# Side-chain replacements in a nanobody against a Hymenobacter muconolactone isomerase domain-containing protein

Target sequence: MTLRLPEYFDEGFMALIPAHRTFVNQLMEEGAVEVYAISADRSRGWITMNGASSEEVRAVVELLPLYRYFRQVEIDELFLFDSTASRFPRISLN

Starting nanobody, numbered sequentially rather than by an antibody scheme: QVQLVETGGGLVQAGGSLRLSCAASGNISDFDVLGWYRQAPGKQRELVAAILPGDFRLYADSVQGRFTISRDNAKNAVYLQMNSLTPEDTAVYFCNAMRFGYRTRGKMLTYWGQGTQVTVSS

A model of the two together, with the target as the first chain:
């Protein structure tokens, strides 16, 4: 999913941040969200989700507390997803 | 398999109130999201209210301040209190539960009730 954020974060937006972070953290812990990224200027966001269909992904997106503030939301099914974070083995120094 | 059964729908005059109930066969504390959706004739199903992780209550703008979602874990039930009803609230109301399965490796499991009709007359 790709999205745009508003230029200004009013009191309503700020009040929803804790609930939004709680929900996203739960999604990441359950493996439903793989990547959550915000651009350096905080104008754009990217969320990579695991779902059986775009309908299931859309249902989760619409439950996000900050969804009402999202602009230009686009949901695309990925043919290929590849990440260097998952390619490197973890090295234990114990 | 989880089963959800809605009750409490019916005919009510505008300005009236109804309380919907959703009984679950599974333990509702096992779900990440509990919610109510509605579908009016010729329209898409839309979110009405949900209880999110951290017990956060999310409402559609059209029902904010008029509707209240609640849960009773002891009775294994979810409720929707609907006040100040208008004819635009006329729809079939569906109970919904979602689990983002740790056991399913991120696969979402979604359960729907059969729906209960709410009709608001002018």
């Amino acid at each position: 999913m790709t999205l745009r954020l508003p230029e200004y974060f009013d009191e309503g937006f700020m009040a929803l941040i804790p609930a939004h972070r709680t929900f996203v953290n739960q999604l990441m812990e359950e493996g439903a969200v793989e990547v959550y990224a915000i651009s350096a200027d905080r104008s754009r966001g990217w969320i990579t989700m695991n779902g059986a269909s775009s309908e299931e992904v859309r249902a989760v997106v619409e439950l996000l507390p900050l969804y009402r503030y999202f602009r230009q939301v686009e949901i695309d099914e990925l043919f290929l997803f590849d990440s260097t974070a998952s390619r490197f083995p973890r090295i234990s120094l114990n | 398999q989880v089963q959800l059964v809605e009750t409490g729908g019916g005919l009510v005059q505008a300005g009236g109130s109804l309380r919907l109930s959703c009984a679950a066969s599974g333990n509702i504390s096992d779900f990440d999201v509990l919610g109510w959706y509605r579908q009016a004739p010729g329209k898409q199903r839309e979110l009405v209210a949900a209880i999110l992780p951290g017990d956060f209550r999310l409402y559609a703008d059209s029902v904010q301040g008029r509707f209240t979602i609640s849960r009773d874990n002891a009775k294994n039930a979810v409720y929707l209190q609907m006040n100040s009803l208008t004819p635009e609230d006329t729809a079939v109301y569906f109970c919904n539960a979602m689990r983002f399965g740790y056991r399913t490796r991120g696969k979402m499991l979604t359960y729907w009730g059969q729906g209960t009709q709410v009709t608001v007359s002018s």

All structures and effects on binding were computed, not measured.

## Trial 1: Leu52Trp, Pro53Lys and Gly106Ala

With Leu52Trp, Pro53Lys and Gly106Ala, the target was predicted to be held more weakly. In the binder's CDR2, Leu52 had rested against target Leu63 and Pro65, and Pro53 against Phe23 and Gln26, while Gly106 in CDR3 only grazed the target. The variant could not be placed reliably. Crowding by the larger CDR2 side chains was a possible cause.

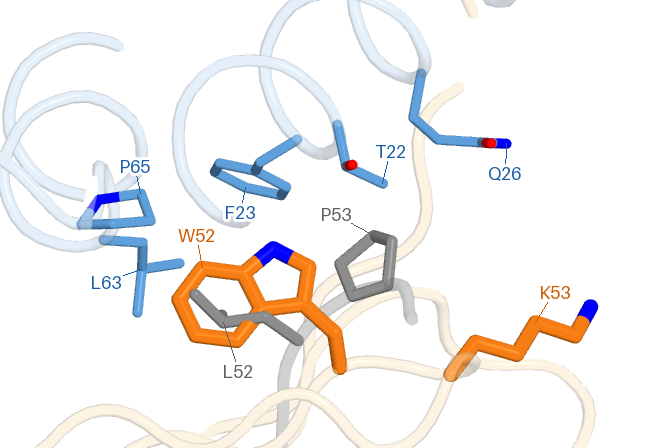
Leu52Trp and Pro53Lys near target Phe23, Gln26, Leu63 and Pro65, with old side chains gray, new ones orange and target residues blue. Dashes in these pictures mark polar contacts in a single prediction; the text follows the consensus of the predictions, so the two can differ.

## Trial 2: Arg105Tyr

The modelled grip of the Arg105Tyr variant neither tightened nor loosened. Neither side chain made a lasting target contact from this CDR3 position, which probably explained why the charge was dispensable.

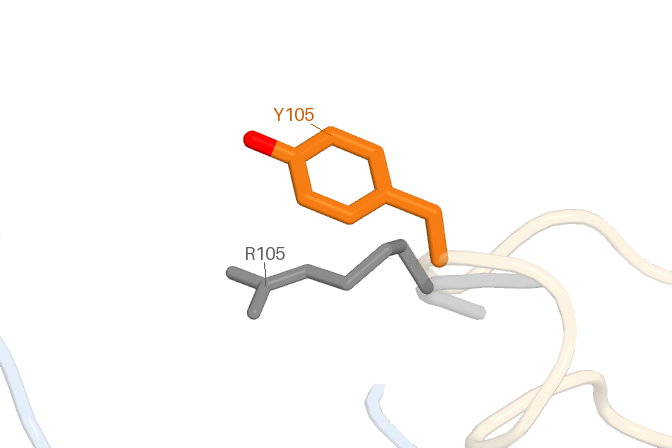
Arg105Tyr, with no target residue close enough to draw.

## Trial 3: Phe56Arg and Tyr102Phe

According to the prediction, the Phe56Arg and Tyr102Phe variant bound worse than the running best. The binder's Phe56, in CDR2, had covered target Leu16, Ala19 and Pro65, whereas Tyr102 in CDR3 only brushed target Glu30. No dependable arrangement emerged. Placing a charge on that nonpolar patch seemed the likelier cause, although the replacements were not separated.

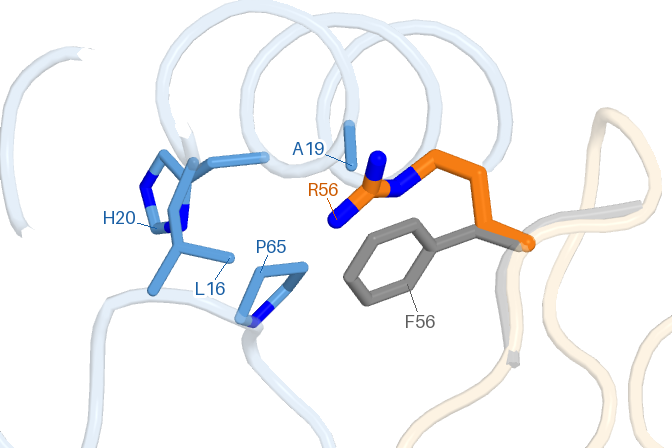
Phe56Arg laid onto the earlier design's pose, near target Leu16, Ala19, His20 and Pro65.

## Trial 4: Phe100Leu and Tyr102Asp

After Phe100Leu and Tyr102Asp, the computed complex stayed about as strong as before. In CDR3, the smaller Leu100 kept the phenylalanine's contacts with target Leu27 and Glu30 but no longer reached Phe23 or Val60. Asp102 formed a backbone-to-backbone hydrogen bond with target Glu30, which may have offset the loss.

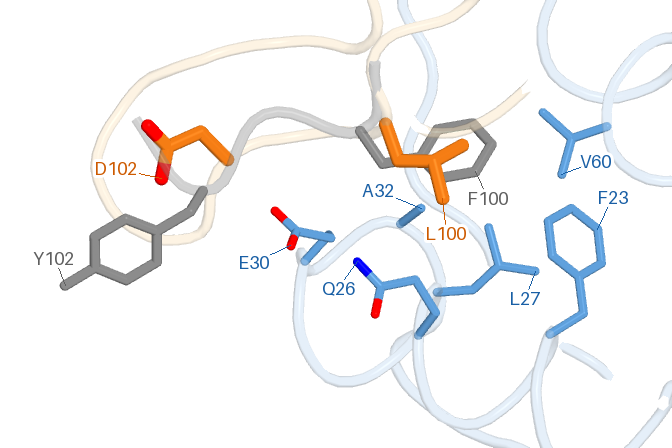
Phe100Leu and Tyr102Asp near target Phe23, Leu27, Glu30 and Val60.

## Trial 5: Pro53Leu

Given Pro53Leu, the binder was expected to bind the target worse. Its proline had fitted against target Phe23 and Gln26, and with leucine the binding mode became uncertain. As leucine is also nonpolar, the result suggested limited room or a change in the shape of CDR2.

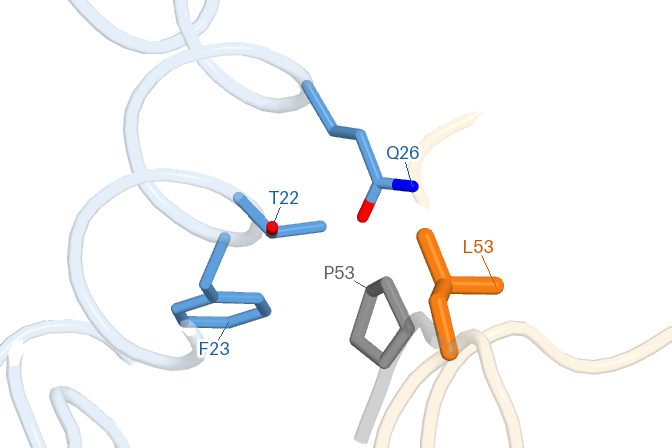
Pro53Leu near target Thr22, Phe23 and Gln26.

## Trial 6: Leu58Ala

With Leu58Ala, the target was predicted to be held less tightly. Leu58 in CDR2 had joined the binder's Val33, Leu47, Leu52 and Met98 around target Leu63. Shortening it left no trustworthy model of the complex, implying that this hydrophobic cluster needed its bulk.

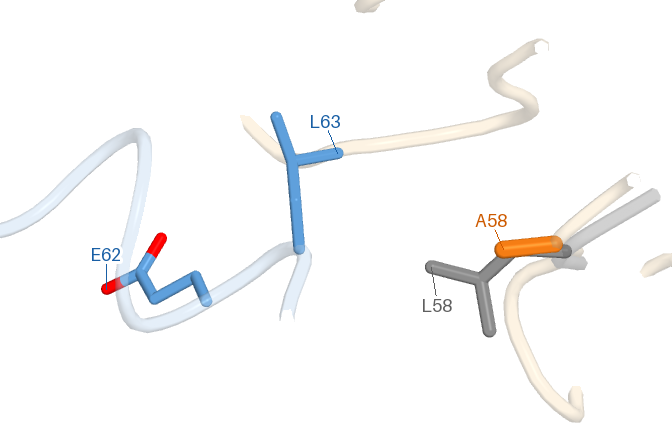
Leu58Ala near target Glu62 and Leu63.

## Trial 7: Gly106Leu

The predicted grip of the Gly106Leu variant was essentially unchanged. Where glycine had skimmed the target's loops, leucine lay against target Ala32, Asn50 and Gly51. The binder also moved, so the added contact may have come at a cost in fit.

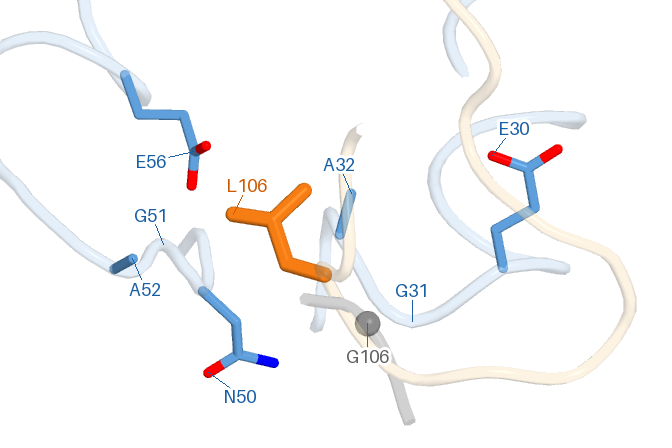
Gly106Leu near target Ala32, Asn50 and Gly51.

## Trial 8: Thr104Val

According to the prediction, the Thr104Val variant bound better than the running best, which it replaced. The contacts did not explain this, since neither residue touched the target consistently. Exchanging a hydroxyl for a methyl group may have influenced the conformation of CDR3.

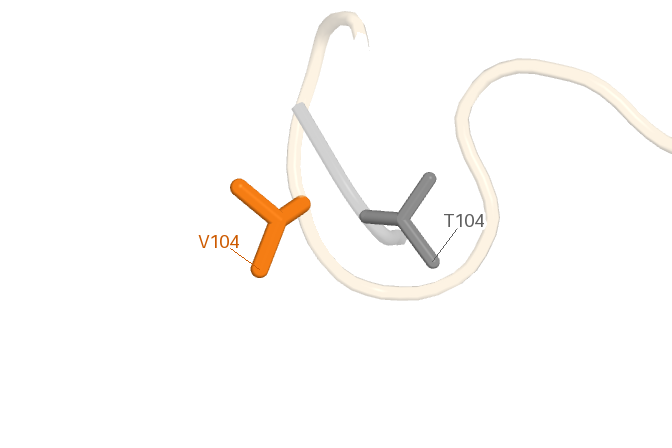
Thr104Val, with no target residue within drawing distance.

## Trial 9: Pro53Ala and Met98Lys

Owing to Pro53Ala and Met98Lys together, the modelled complex strengthened, and both were carried forward. Ala53 left target Phe23 and only grazed Gln26. Lys98 in CDR3 retained methionine's contact with target Leu63, presumably through its aliphatic stem.

Elsewhere, the binder's Phe100 gained target Gln26 but lost Val60, its Tyr102 gained Ala32, and its Val33 lost Phe23. The binder's Asp32 was also no longer close to target Glu30. Relief of that repulsion may have helped, but neither replacement could be credited alone.

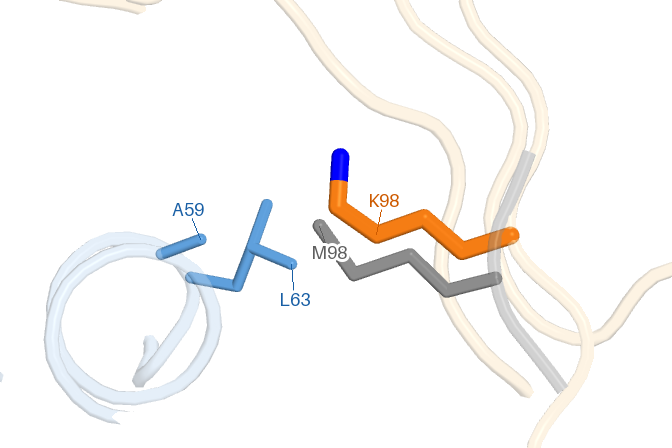
Met98Lys near target Ala59 and Leu63.

## Trial 10: Gly54Asp and Lys107Arg

Given Gly54Asp and Lys107Arg, the binder was expected to bind no differently. Asp54 gave CDR2 a new contact with target Thr22, while Arg107 in CDR3, like lysine, only brushed target Ala52 and Glu56. The binder's Met108 gained a backbone hydrogen bond to target Glu56, but its Arg103 lost Gly31, and these changes may have cancelled.

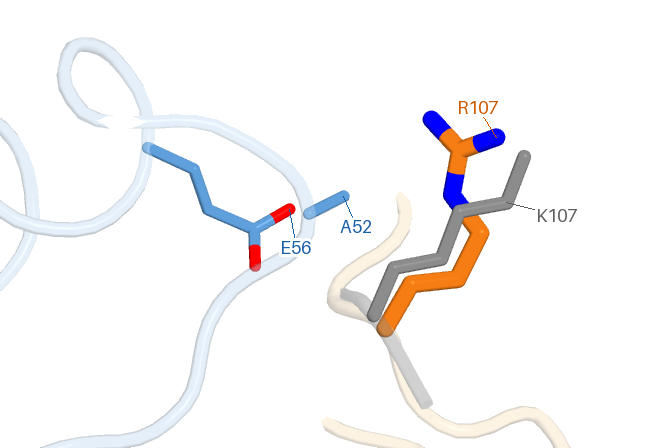
Lys107Arg near target Ala52 and Glu56.

## Trial 11: Phe31Leu, Gly54Asp and Lys107Arg

With Phe31Leu, Gly54Asp and Lys107Arg, the target was predicted to be held about equally tightly. Position 31 in CDR1 made no persistent contact before or after, and Asp54 and Arg107 touched the target only lightly. The binder's Asp32 again approached target Glu30 without evident penalty, suggesting that this repulsion was minor.

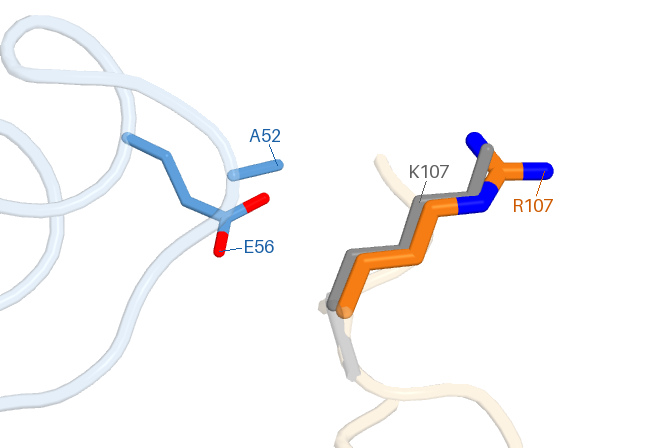
Lys107Arg beside target Ala52 and Glu56.

## Trial 12: Asp32Lys, Phe56Trp and Lys107Ser

The computed grip of the Asp32Lys, Phe56Trp and Lys107Ser variant loosened. In CDR1, Lys32 still touched target Gln26 but lacked aspartate's hydrogen bond. Trp56 left target Leu16 and Pro65 for Pro18 and Thr22, keeping Ala19, and Ser107 remained peripheral.

The binder settled differently: its Val33 and Ala53 reached target Phe23, but Phe100 lost that residue and Tyr102 lost target Gly31 and Ala32. The missing hydrogen bond and the displaced ring were both plausible causes.

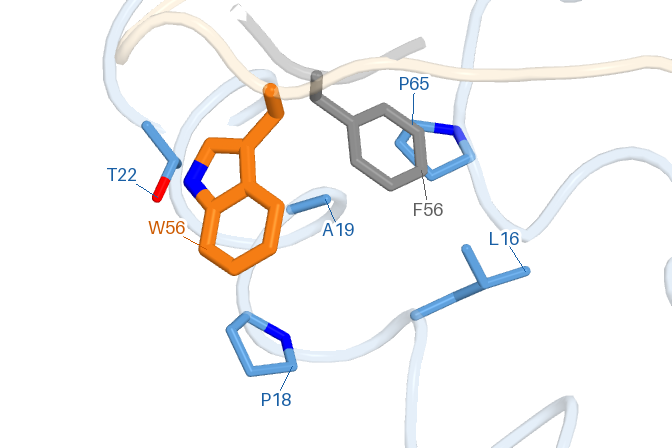
Phe56Trp near target Leu16, Pro18, Ala19, Thr22 and Pro65.

## Trial 13: Arg105Thr and Lys107Arg

According to the prediction, the Arg105Thr and Lys107Arg variant bound much like the running best. Position 105 stayed clear of the target, while Arg107 settled against target Ala52 and the binder's Met108 gained its backbone hydrogen bond to Glu56. Perhaps in compensation, the binder's Arg103 lost target Gly31 and a hydrogen bond to the target's Met28 backbone.

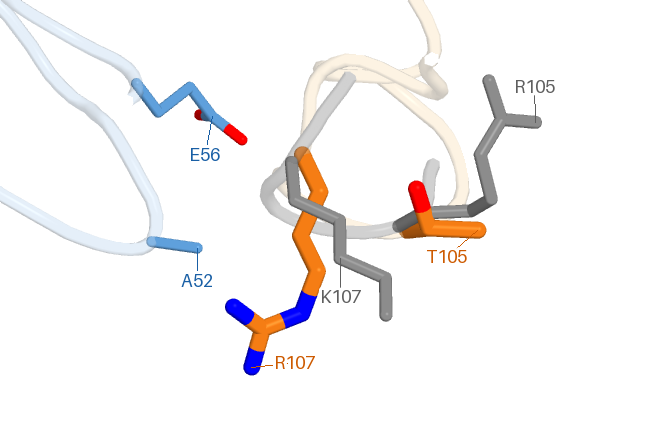
Lys107Arg and Arg105Thr, with target Ala52 and Glu56.

## Trial 14: Leu58Arg, Phe100Arg and Arg103Lys

Owing to Leu58Arg, Phe100Arg and Arg103Lys, the modelled complex weakened greatly. Arg58 abandoned target Leu63 for a hydrogen bond to the Glu62 backbone. Arg100 formed a salt bridge with target Glu30 but gave up Phe23, Gln26 and Leu27. Lys103 lost all of arginine's contacts, including hydrogen bonds to the target backbone from Met28 to Glu30, and the binder was repositioned. The new polar bonds apparently could not repay these combined losses.

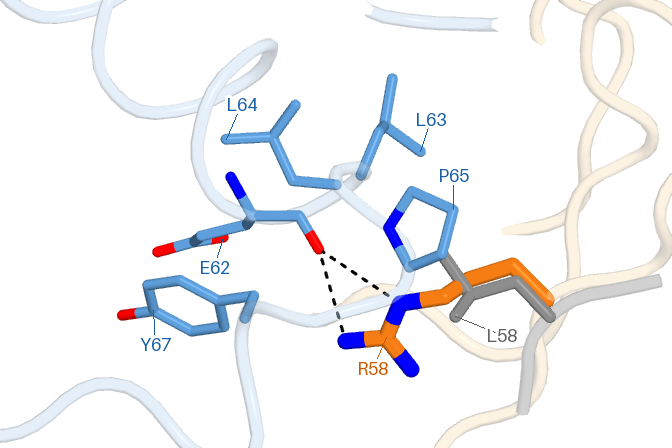
Leu58Arg near target Glu62, Leu63 and Pro65.

## Trial 15: Phe56Ile, Tyr102Leu and Gly106Pro

Given Phe56Ile, Tyr102Leu and Gly106Pro, the binder was expected to bind far worse. The replacements removed one ring from target Leu16, Ala19 and Pro65 and another from target Glu30, Gly31 and Ala32, while proline restricted the CDR3 backbone near target Gly51 and Ala52. Without a credible placement of the variant, these effects could not be distinguished.

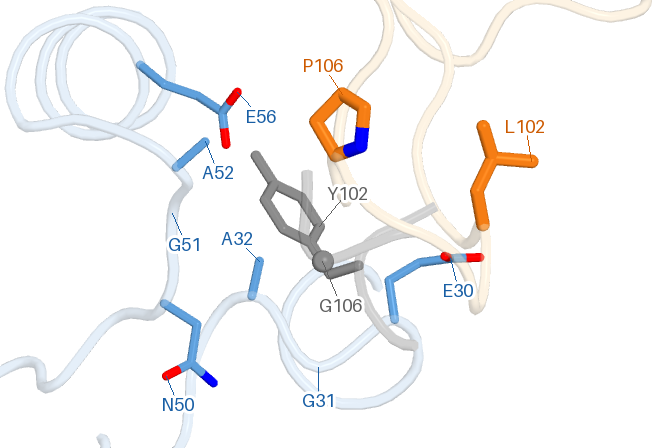
Tyr102Leu and Gly106Pro laid onto the earlier design's pose, near target Glu30, Gly31, Ala32, Gly51 and Ala52.

## Trial 16: Val33Gly, Phe56Trp and Met108Asp

With Val33Gly, Phe56Trp and Met108Asp, the target was predicted to be held far more weakly, and the binding geometry was unresolved. Glycine removed a CDR1 side chain from target Leu63, and tryptophan enlarged the ring at the Leu16 patch. Aspartate introduced a negative charge where methionine had lain against target Glu56 and Val60. Any of the three could have contributed.

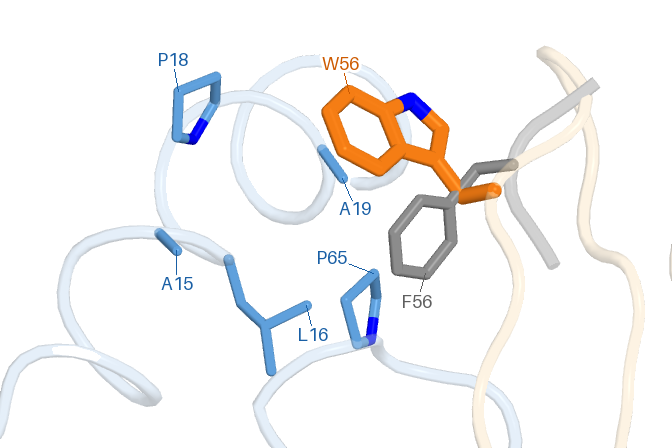
Phe56Trp near target Leu16, Pro18, Ala19 and Pro65.

## Trial 17: Asp30Ser, Gly101Ala and Lys107Arg

The predicted grip of the Asp30Ser, Gly101Ala and Lys107Arg variant tightened, and all three were kept. Arg107 lay against target Ala52 and formed a salt bridge with Glu56, to which the binder's Met108 added a backbone hydrogen bond. Neither Ser30 in CDR1 nor Ala101 in CDR3 made steady contact, and the binder's Arg103 lost its hold on target Met28 and Gly31 and its backbone bond to Glu30.

Earlier Arg107 variants had shown neither the salt bridge nor a gain, so the accompanying replacements may have helped to position it.

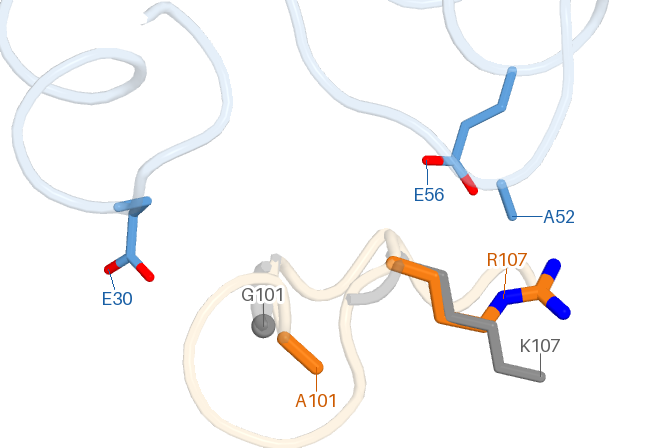
Lys107Arg and Gly101Ala near target Glu30, Ala52 and Glu56.

## The final design and the target's preferences

The best design combined Asp30Ser, Pro53Ala, Met98Lys, Gly101Ala, Thr104Val and Lys107Arg. It was predicted to bind far better than the starting nanobody, with moderate confidence in the interface.

Final sequence: QVQLVETGGGLVQAGGSLRLSCAASGNISSFDVLGWYRQAPGKQRELVAAILAGDFRLYADSVQGRFTISRDNAKNAVYLQMNSLTPEDTAVYFCNAKRFAYRVRGRMLTYWGQGTQVTVSS

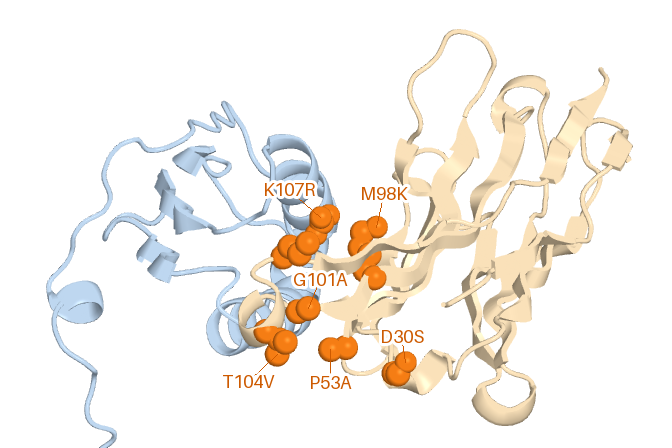
The final complex, with the target pale blue, the binder pale orange and side chains that differ from the start as orange spheres.

The predictions favored a hydrophobic core around target Leu63, formed by the binder's Val33, Leu47, Leu52, Leu58 and probably the stem of Lys98. They favored phenylalanine at binder position 56, over target Leu16, Ala19 and Pro65, and a small residue at 53. Position 100 suited a nonpolar side chain facing target Phe23 and Leu27, with Tyr102 along the adjoining loop and Met108 against target Val60. Around this core, the binder's Asp32 hydrogen-bonded to target Gln26, and its Asp61 and Arg107 paired with target Arg68 and Glu56, respectively. Valine was preferred to threonine at binder position 104 for reasons the contacts left open, while 105 tolerated varied side chains.

The predictions argued against enlarging binder position 53 or shortening Leu58. Less certainly, since these replacements came only in combination, they disfavored replacing Phe56 or trading the nonpolar contacts at 58, 100 and 108 for charges.